# Nanobody changes against the UPF0235 protein GEU88_19510

Target, UPF0235 protein GEU88_19510 from Actinomycetota: MAEPDATIEVLVRPRAARDEVAGEHAGAIVIRVTAPPADGRANAAVRKLIAKRAGVAAGRVEIVRGQAARQKLVRVRGIEPGRLRSALLGYGTRQRPIRR

Starting nanobody, numbered sequentially along the chain: QVQLQESGGGLVQAGGSLRLSCAASGRTSSISATGWYRQAPGKEREFVATIFSSGFTDYADSVKGRFTISRDNAKNTVYLQMNSLKPEDTAVYYCAAIVNRGAYDYTNESAYDYWGQGTQVTVSS

Structure prediction before any mutation:
Amino acid sequence: MAEPDATIEVLVRPRAARDEVAGEHAGAIVIRVTAPPADGRANAAVRKLIAKRAGVAAGRVEIVRGQAARQKLVRVRGIEPGRLRSALLGYGTRQRPIRR
Amino acid sequence: QVQLQESGGGLVQAGGSLRLSCAASGRTSSISATGWYRQAPGKEREFVATIFSSGFTDYADSVKGRFTISRDNAKNTVYLQMNSLKPEDTAVYYCAAIVNRGAYDYTNESAYDYWGQGTQVTVSS
Repeated sequence: MAEPDATIEVLVRPRAARDEVAGEHAGAIVIRVTAPPADGRANAAVRKLIAKRAGVAAGRVEIVRGQAARQKLVRVRGIEPGRLRSALLGYGTRQRPIRR
Repeated sequence: QVQLQESGGGLVQAGGSLRLSCAASGRTSSISATGWYRQAPGKEREFVATIFSSGFTDYADSVKGRFTISRDNAKNTVYLQMNSLKPEDTAVYYCAAIVNRGAYDYTNESAYDYWGQGTQVTVSS
């Protein structure tokens, strides 16, 4: 049994005001984090944010390379590559008017 | 729009070494990842190694510790250094490239947009 699997390159922008996906640059997904880039908190924030956007458990998100660097290689199990890309960049998110 | 050409294959005794080259031409700046696959007689093509534009690398478990992928950007060439070769490494080796994508499964051959023609590696016992 083979689950879908997706790999992305991430460029971390540290010391930001909040943790967020900030688009794409040169093929890498730009992720802003509040923590310094070599901090374990930065890696946790990256994993949490990607897991939330992808709709998968955090344990399915692995930083394969670059744990101590701004450039990271991240693997996400249980999601198709195109679906992961759309989820992180906001494509495919349906907008509905909020009446409140 | 990218062309890939492998070279460096040949016959080598078990325990020996070979270095394969994959020269890229065309719009090489669009390459997100370059990988090596191999196909043994009667078997499906299988992932060997990938190097990403960032310089990160990954390997199939069967070759970890024996094979090293590297890149020379000035020559637009990716190398596969194969050490401690075994008869089961005998195969046609293909280089392949993924272009213009931010997410892909680099271990799935369908992710690769361009392929070389292959180079034969034969490891005798």

All structures and binding effects here are computed predictions, not experimental measurements.

## Round 1: F52W and Y104S

In the starting nanobody, F52 in CDR2 rested against target E9 and L73, and Y104 in CDR3 shared a backbone hydrogen bond with target T7. With both changes, the nanobody was predicted to bind more weakly. It could not be placed reliably on the target, and neither change could be singled out. The start remained the working design.

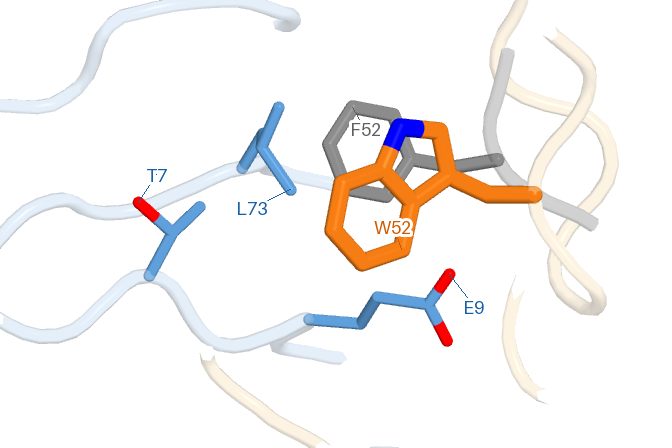
F52W, with the old side chain in gray, the new one in orange and target T7, E9 and L73 in blue. Dashes in these pictures mark polar contacts in a single prediction; a bond that most other predictions lack is treated as absent in the text.

## Round 2: Y106D

Binder Y106 in CDR3 lay against target T7. The aspartate variant was predicted to bind more weakly and was dropped. Its placement was uncertain, but trading a ring for a short, charged group probably removed useful packing on the target strand.

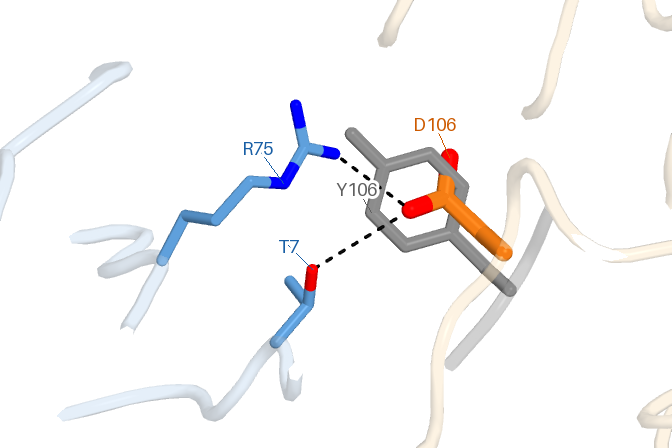
Y106D, with target T7 and R75.

## Round 3: D105K

Binder D105 in CDR3 touched target D5, putting two negative charges close together. Lysine here was predicted to make the nanobody bind more weakly, so D105 stayed. No dependable complex emerged to explain why a seemingly complementary charge did not help.

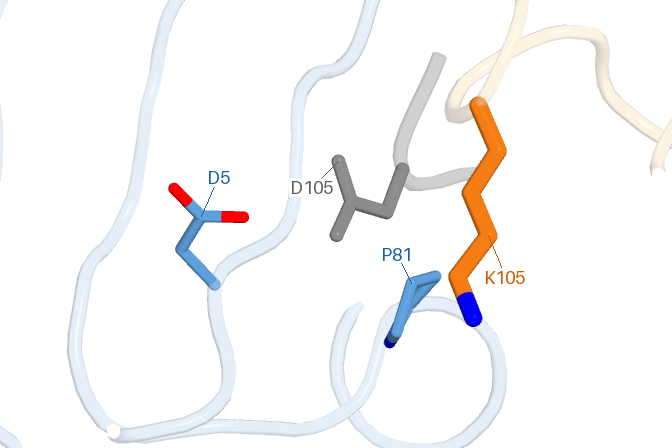
D105K, with target D5 and P81.

## Round 4: S53R

Binder S53 in CDR2 only grazed target E9. The arginine variant was predicted to bind far more tightly and became the working design. Both R53 and its neighbor S54 gained backbone hydrogen bonds to E9. Arginine may have settled the loop against this strand, helped by attraction to the glutamate, although no salt bridge appeared.

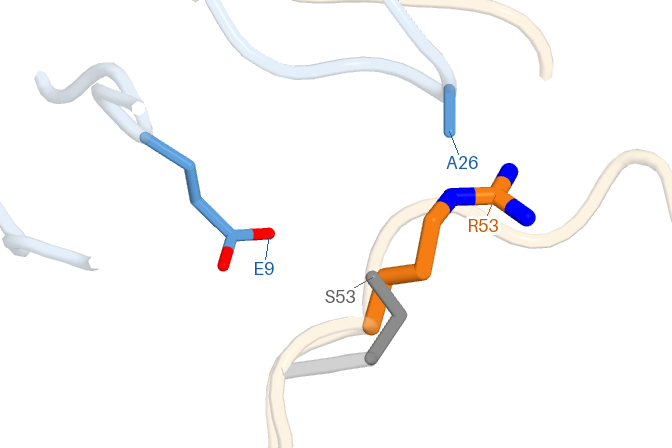
S53R, with target E9 and A26.

## Round 5: G102L

Binder G102 in CDR3 lightly brushed target T7, I8, E9, E24, G27 and R85. With leucine, the design was predicted to bind far more weakly and was set aside. No reliable arrangement was found; the loop may have struggled to accommodate a side chain in this sequence background.

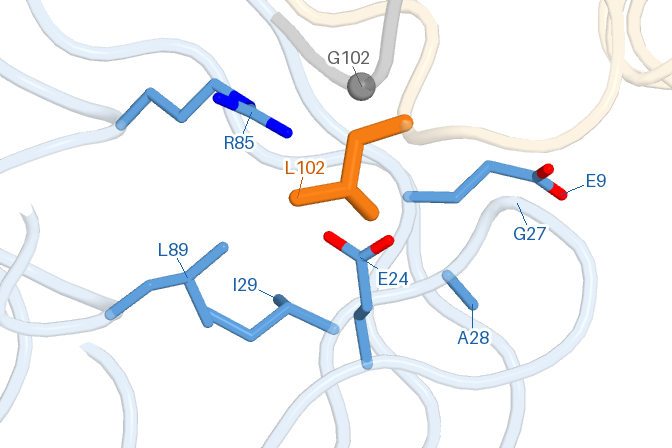
G102L, with target residues including E9, E24, G27 and R85.

## Round 6: F56M and D105S

Binder F56 in CDR2 covered target R65, G66, Q71, K72 and L73, while binder D105 sat against target D5. The variant was predicted to bind about as tightly as the working design and was not adopted. M56 kept target Q71, K72 and L73 but exchanged R65 and G66 for E9, and S105 hydrogen-bonded to D5. The changes could each have been neutral or could have offset one another.

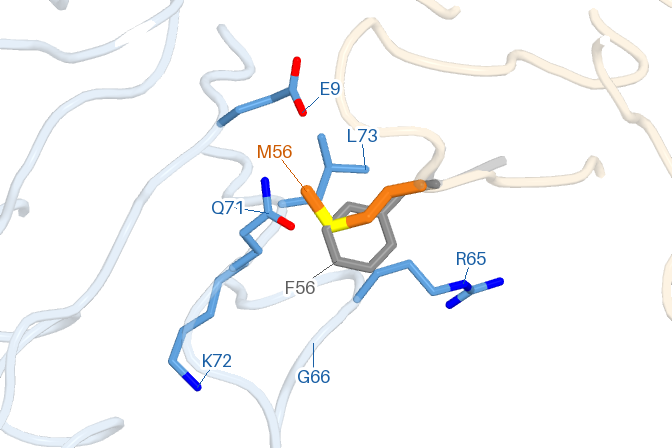
F56M, with target E9, R65, G66, Q71, K72 and L73.

## Round 7: S54M

Binder S54 held target E9 through backbone and side-chain hydrogen bonds. Methionine left predicted binding essentially unchanged, and serine was retained. M54 kept the backbone bond and packed against target E9, L11, A28 and Q71, while binder R53 lost its bond to E9. The added packing may have compensated for the lost hydrogen bonding.

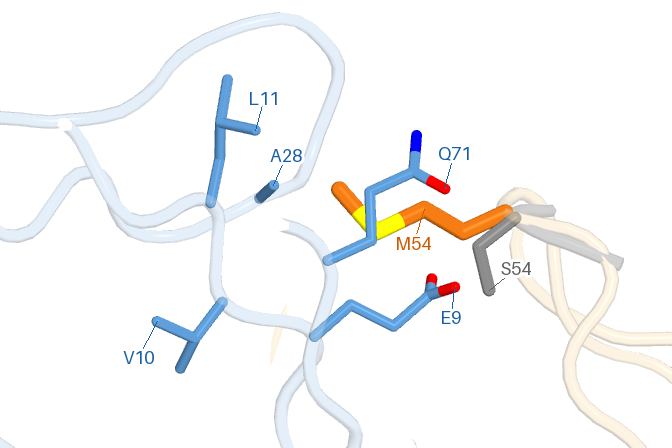
S54M, with target E9, V10, L11, A28 and Q71.

## Round 8: R53N

Binder R53 made a backbone hydrogen bond to target E9. Carrying asparagine instead, the nanobody was predicted to bind more weakly, so arginine stayed. N53 scarcely reached E9, and binder S54 also lost its backbone bond, suggesting that arginine helped position this part of CDR2.

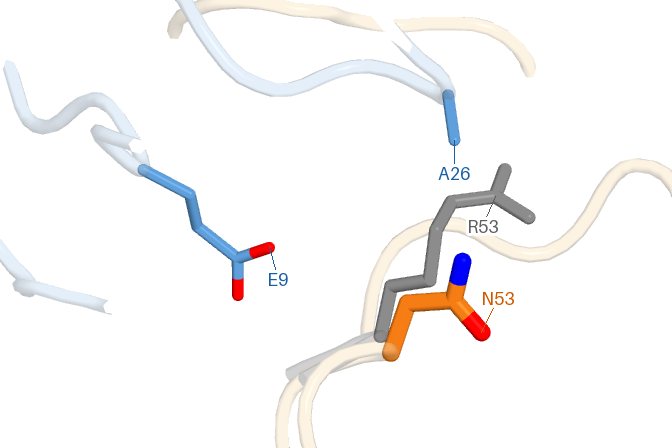
R53N, with target E9 and A26.

## Round 9: A111Y

Binder A111 in CDR3 had no consistent contact with the target. The tyrosine variant was predicted to bind more tightly, and the change joined R53 in the working design. Y111 hydrogen-bonded to target E80 and leaned on P81 in the adjoining helix. Its long, hydroxyl-tipped side chain probably helped by reaching a surface that alanine could not.

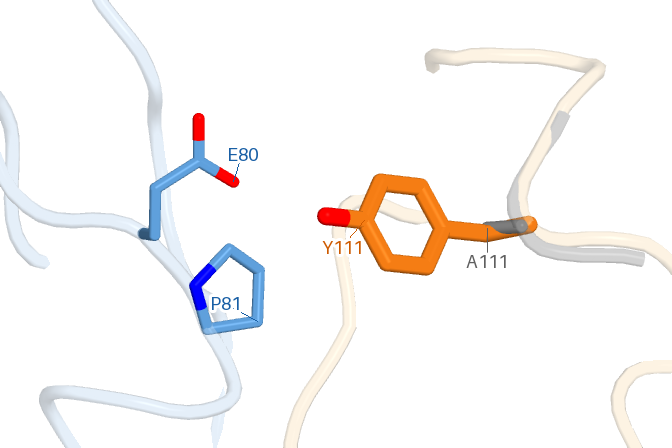
A111Y, with target E80 and P81.

## Round 10: G102L

With Y111 in place, binder G102 made only glancing contact with target T7, I8, G27 and R85. The leucine variant was predicted to bind far more weakly and was discarded. Its position on the target was again unresolved, so Y111 was apparently not enough to make leucine acceptable.

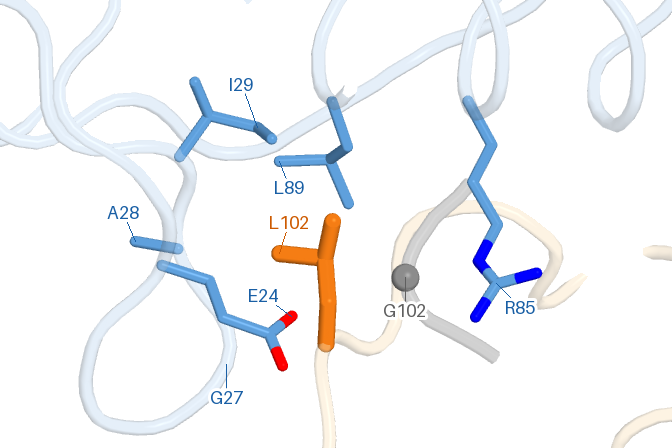
G102L, with target residues including E24, G27, I29 and R85.

## Round 11: S54K and Y111F

Binder S54 hydrogen-bonded to target E9, and binder Y111 engaged target E80 and P81. Together, the changes gave a design predicted to bind far more weakly, and neither was kept. K54 touched target Q71 instead of E9, and binder R53 lost its E9 bond too. F111 still met P81 but lacked the hydroxyl for E80. Lost hydrogen bonding at either site could have contributed.

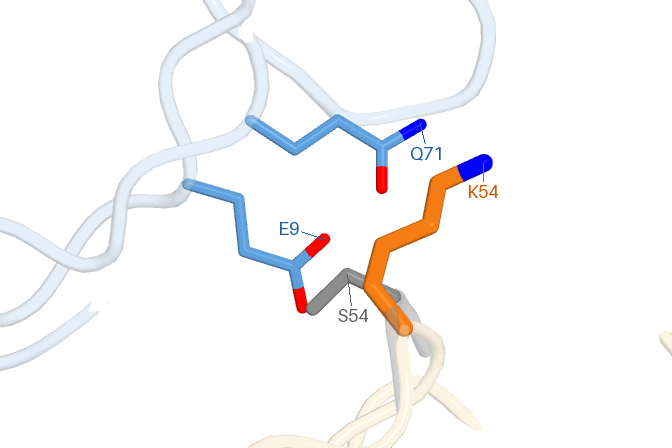
S54K, with target E9 and Q71.

## Round 12: S54Y

Tyrosine replaced binder S54, the small polar partner of target E9. This variant was predicted to bind far more weakly and was dropped. Y54 lay against target A28 and Q71 with no bonds to E9. Binder T57 also lost a backbone hydrogen bond to target R65, and binder D105 left target D5, suggesting that the rigid ring shifted the wider interface.

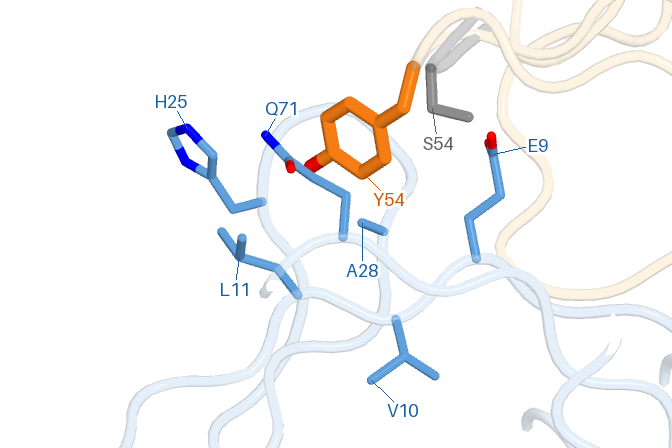
S54Y, with target residues including E9, A28 and Q71.

## Round 13: R53S

Binder R53, with its backbone bond to target E9, was returned to serine. The reverted design was predicted to bind more weakly, leaving R53 in place. S53 formed its own hydrogen bond to E9, so arginine's advantage may have lain in backbone geometry or charge.

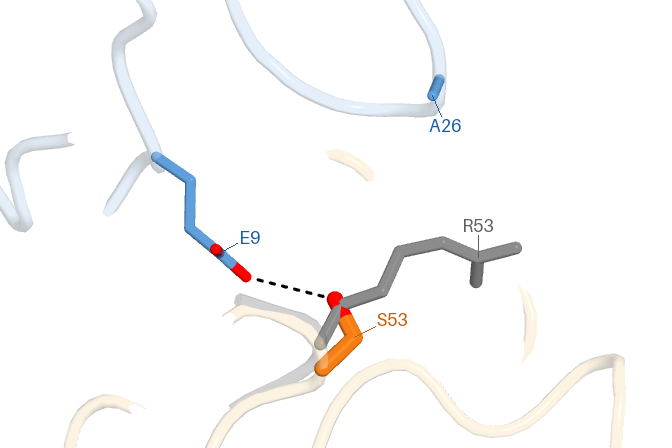
R53S, with target E9 and A26.

## Round 14: R53E and F56D

Binder R53 bonded to target E9, and binder F56 spanned target R65, G66 and Q71 through L73. The doubly acidic variant was predicted to bind far more weakly and was not carried forward. It yielded no trustworthy complex. Repulsion from E9 and loss of aromatic packing were both plausible causes, but could not be separated.

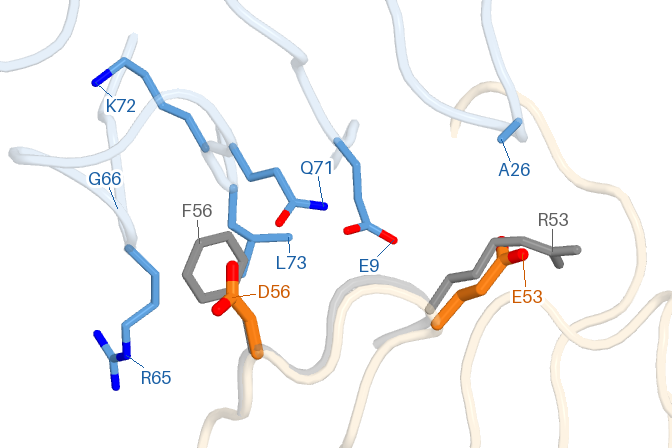
R53E and F56D laid onto the earlier design's pose, with target E9, A26, R65, G66, Q71, K72 and L73.

## Round 15: S54A

Alanine removed the hydroxyl that binder S54 offered to target E9. The result was predicted to bind more weakly, and serine stayed. A54 preserved only the backbone bond. Unlike methionine, it added no packing, which probably left the missing side-chain bond uncompensated.

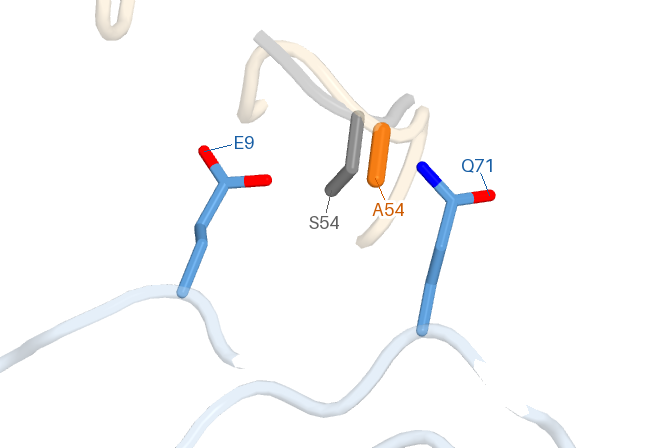
S54A, with target E9 and Q71.

## Round 16: D58E and G102L

Binder D58 in CDR2 formed a salt bridge with target R65, while binder G102 skimmed target T7, I8, G27 and R85. With both changes, the nanobody was predicted to bind more tightly and became the working design.

E58 kept the salt bridge and reached target L73. L102 nestled against target E24, G27, I29 and R85, while binder T57 lost its backbone bond to R65. Since leucine alone had been strongly disfavored, the longer glutamate may have allowed a shift that made room for it. D58E was never tried alone, so its separate contribution remained unknown.

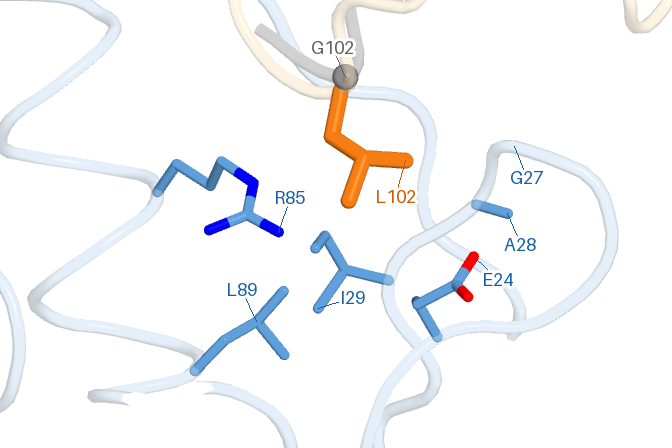
G102L, with target E24, G27, A28, I29, R85 and L89.

## The final design

The best design carried S53R, D58E, G102L and A111Y. It was predicted to bind far more tightly than the start, with a confidently modelled interface.

Final sequence: QVQLQESGGGLVQAGGSLRLSCAASGRTSSISATGWYRQAPGKEREFVATIFRSGFTEYADSVKGRFTISRDNAKNTVYLQMNSLKPEDTAVYYCAAIVNRLAYDYTNESYYDYWGQGTQVTVSS

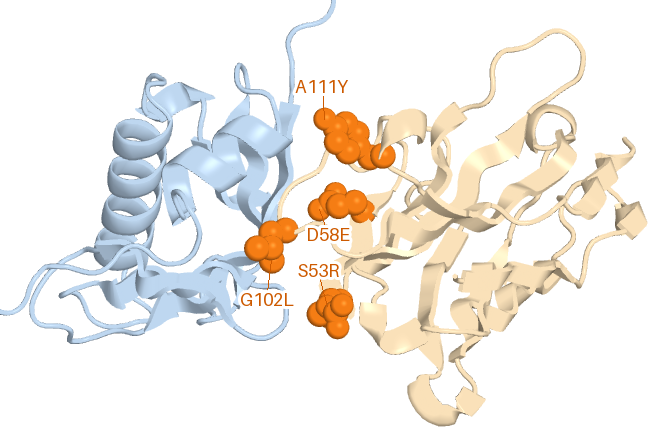
The final complex, with the target in pale blue, the binder in pale orange and side chains that differ from the start as orange spheres.

## What the predictions favored

In CDR2, the predictions favored arginine at 53 and a small hydroxyl side chain at 54, both hydrogen-bonded to target E9, though methionine was tolerated at 54. Aromatic F52 and F56 covered the patch around target L73, and acidic E58 paired with target R65.

In CDR3, binder Y104 and Y106 held target T7 through backbone bonding and packing, respectively. Binder A103 and Y111 rested on target P81, although the tyrosine's bond to target E80 was absent from the final model. Hydrophobic leucine at 102 was favored only alongside E58.

The predictions argued against serine or asparagine at binder position 53, alanine or tyrosine at 54, lysine at 105, aspartate at 106, and acids at 53 and 56 together.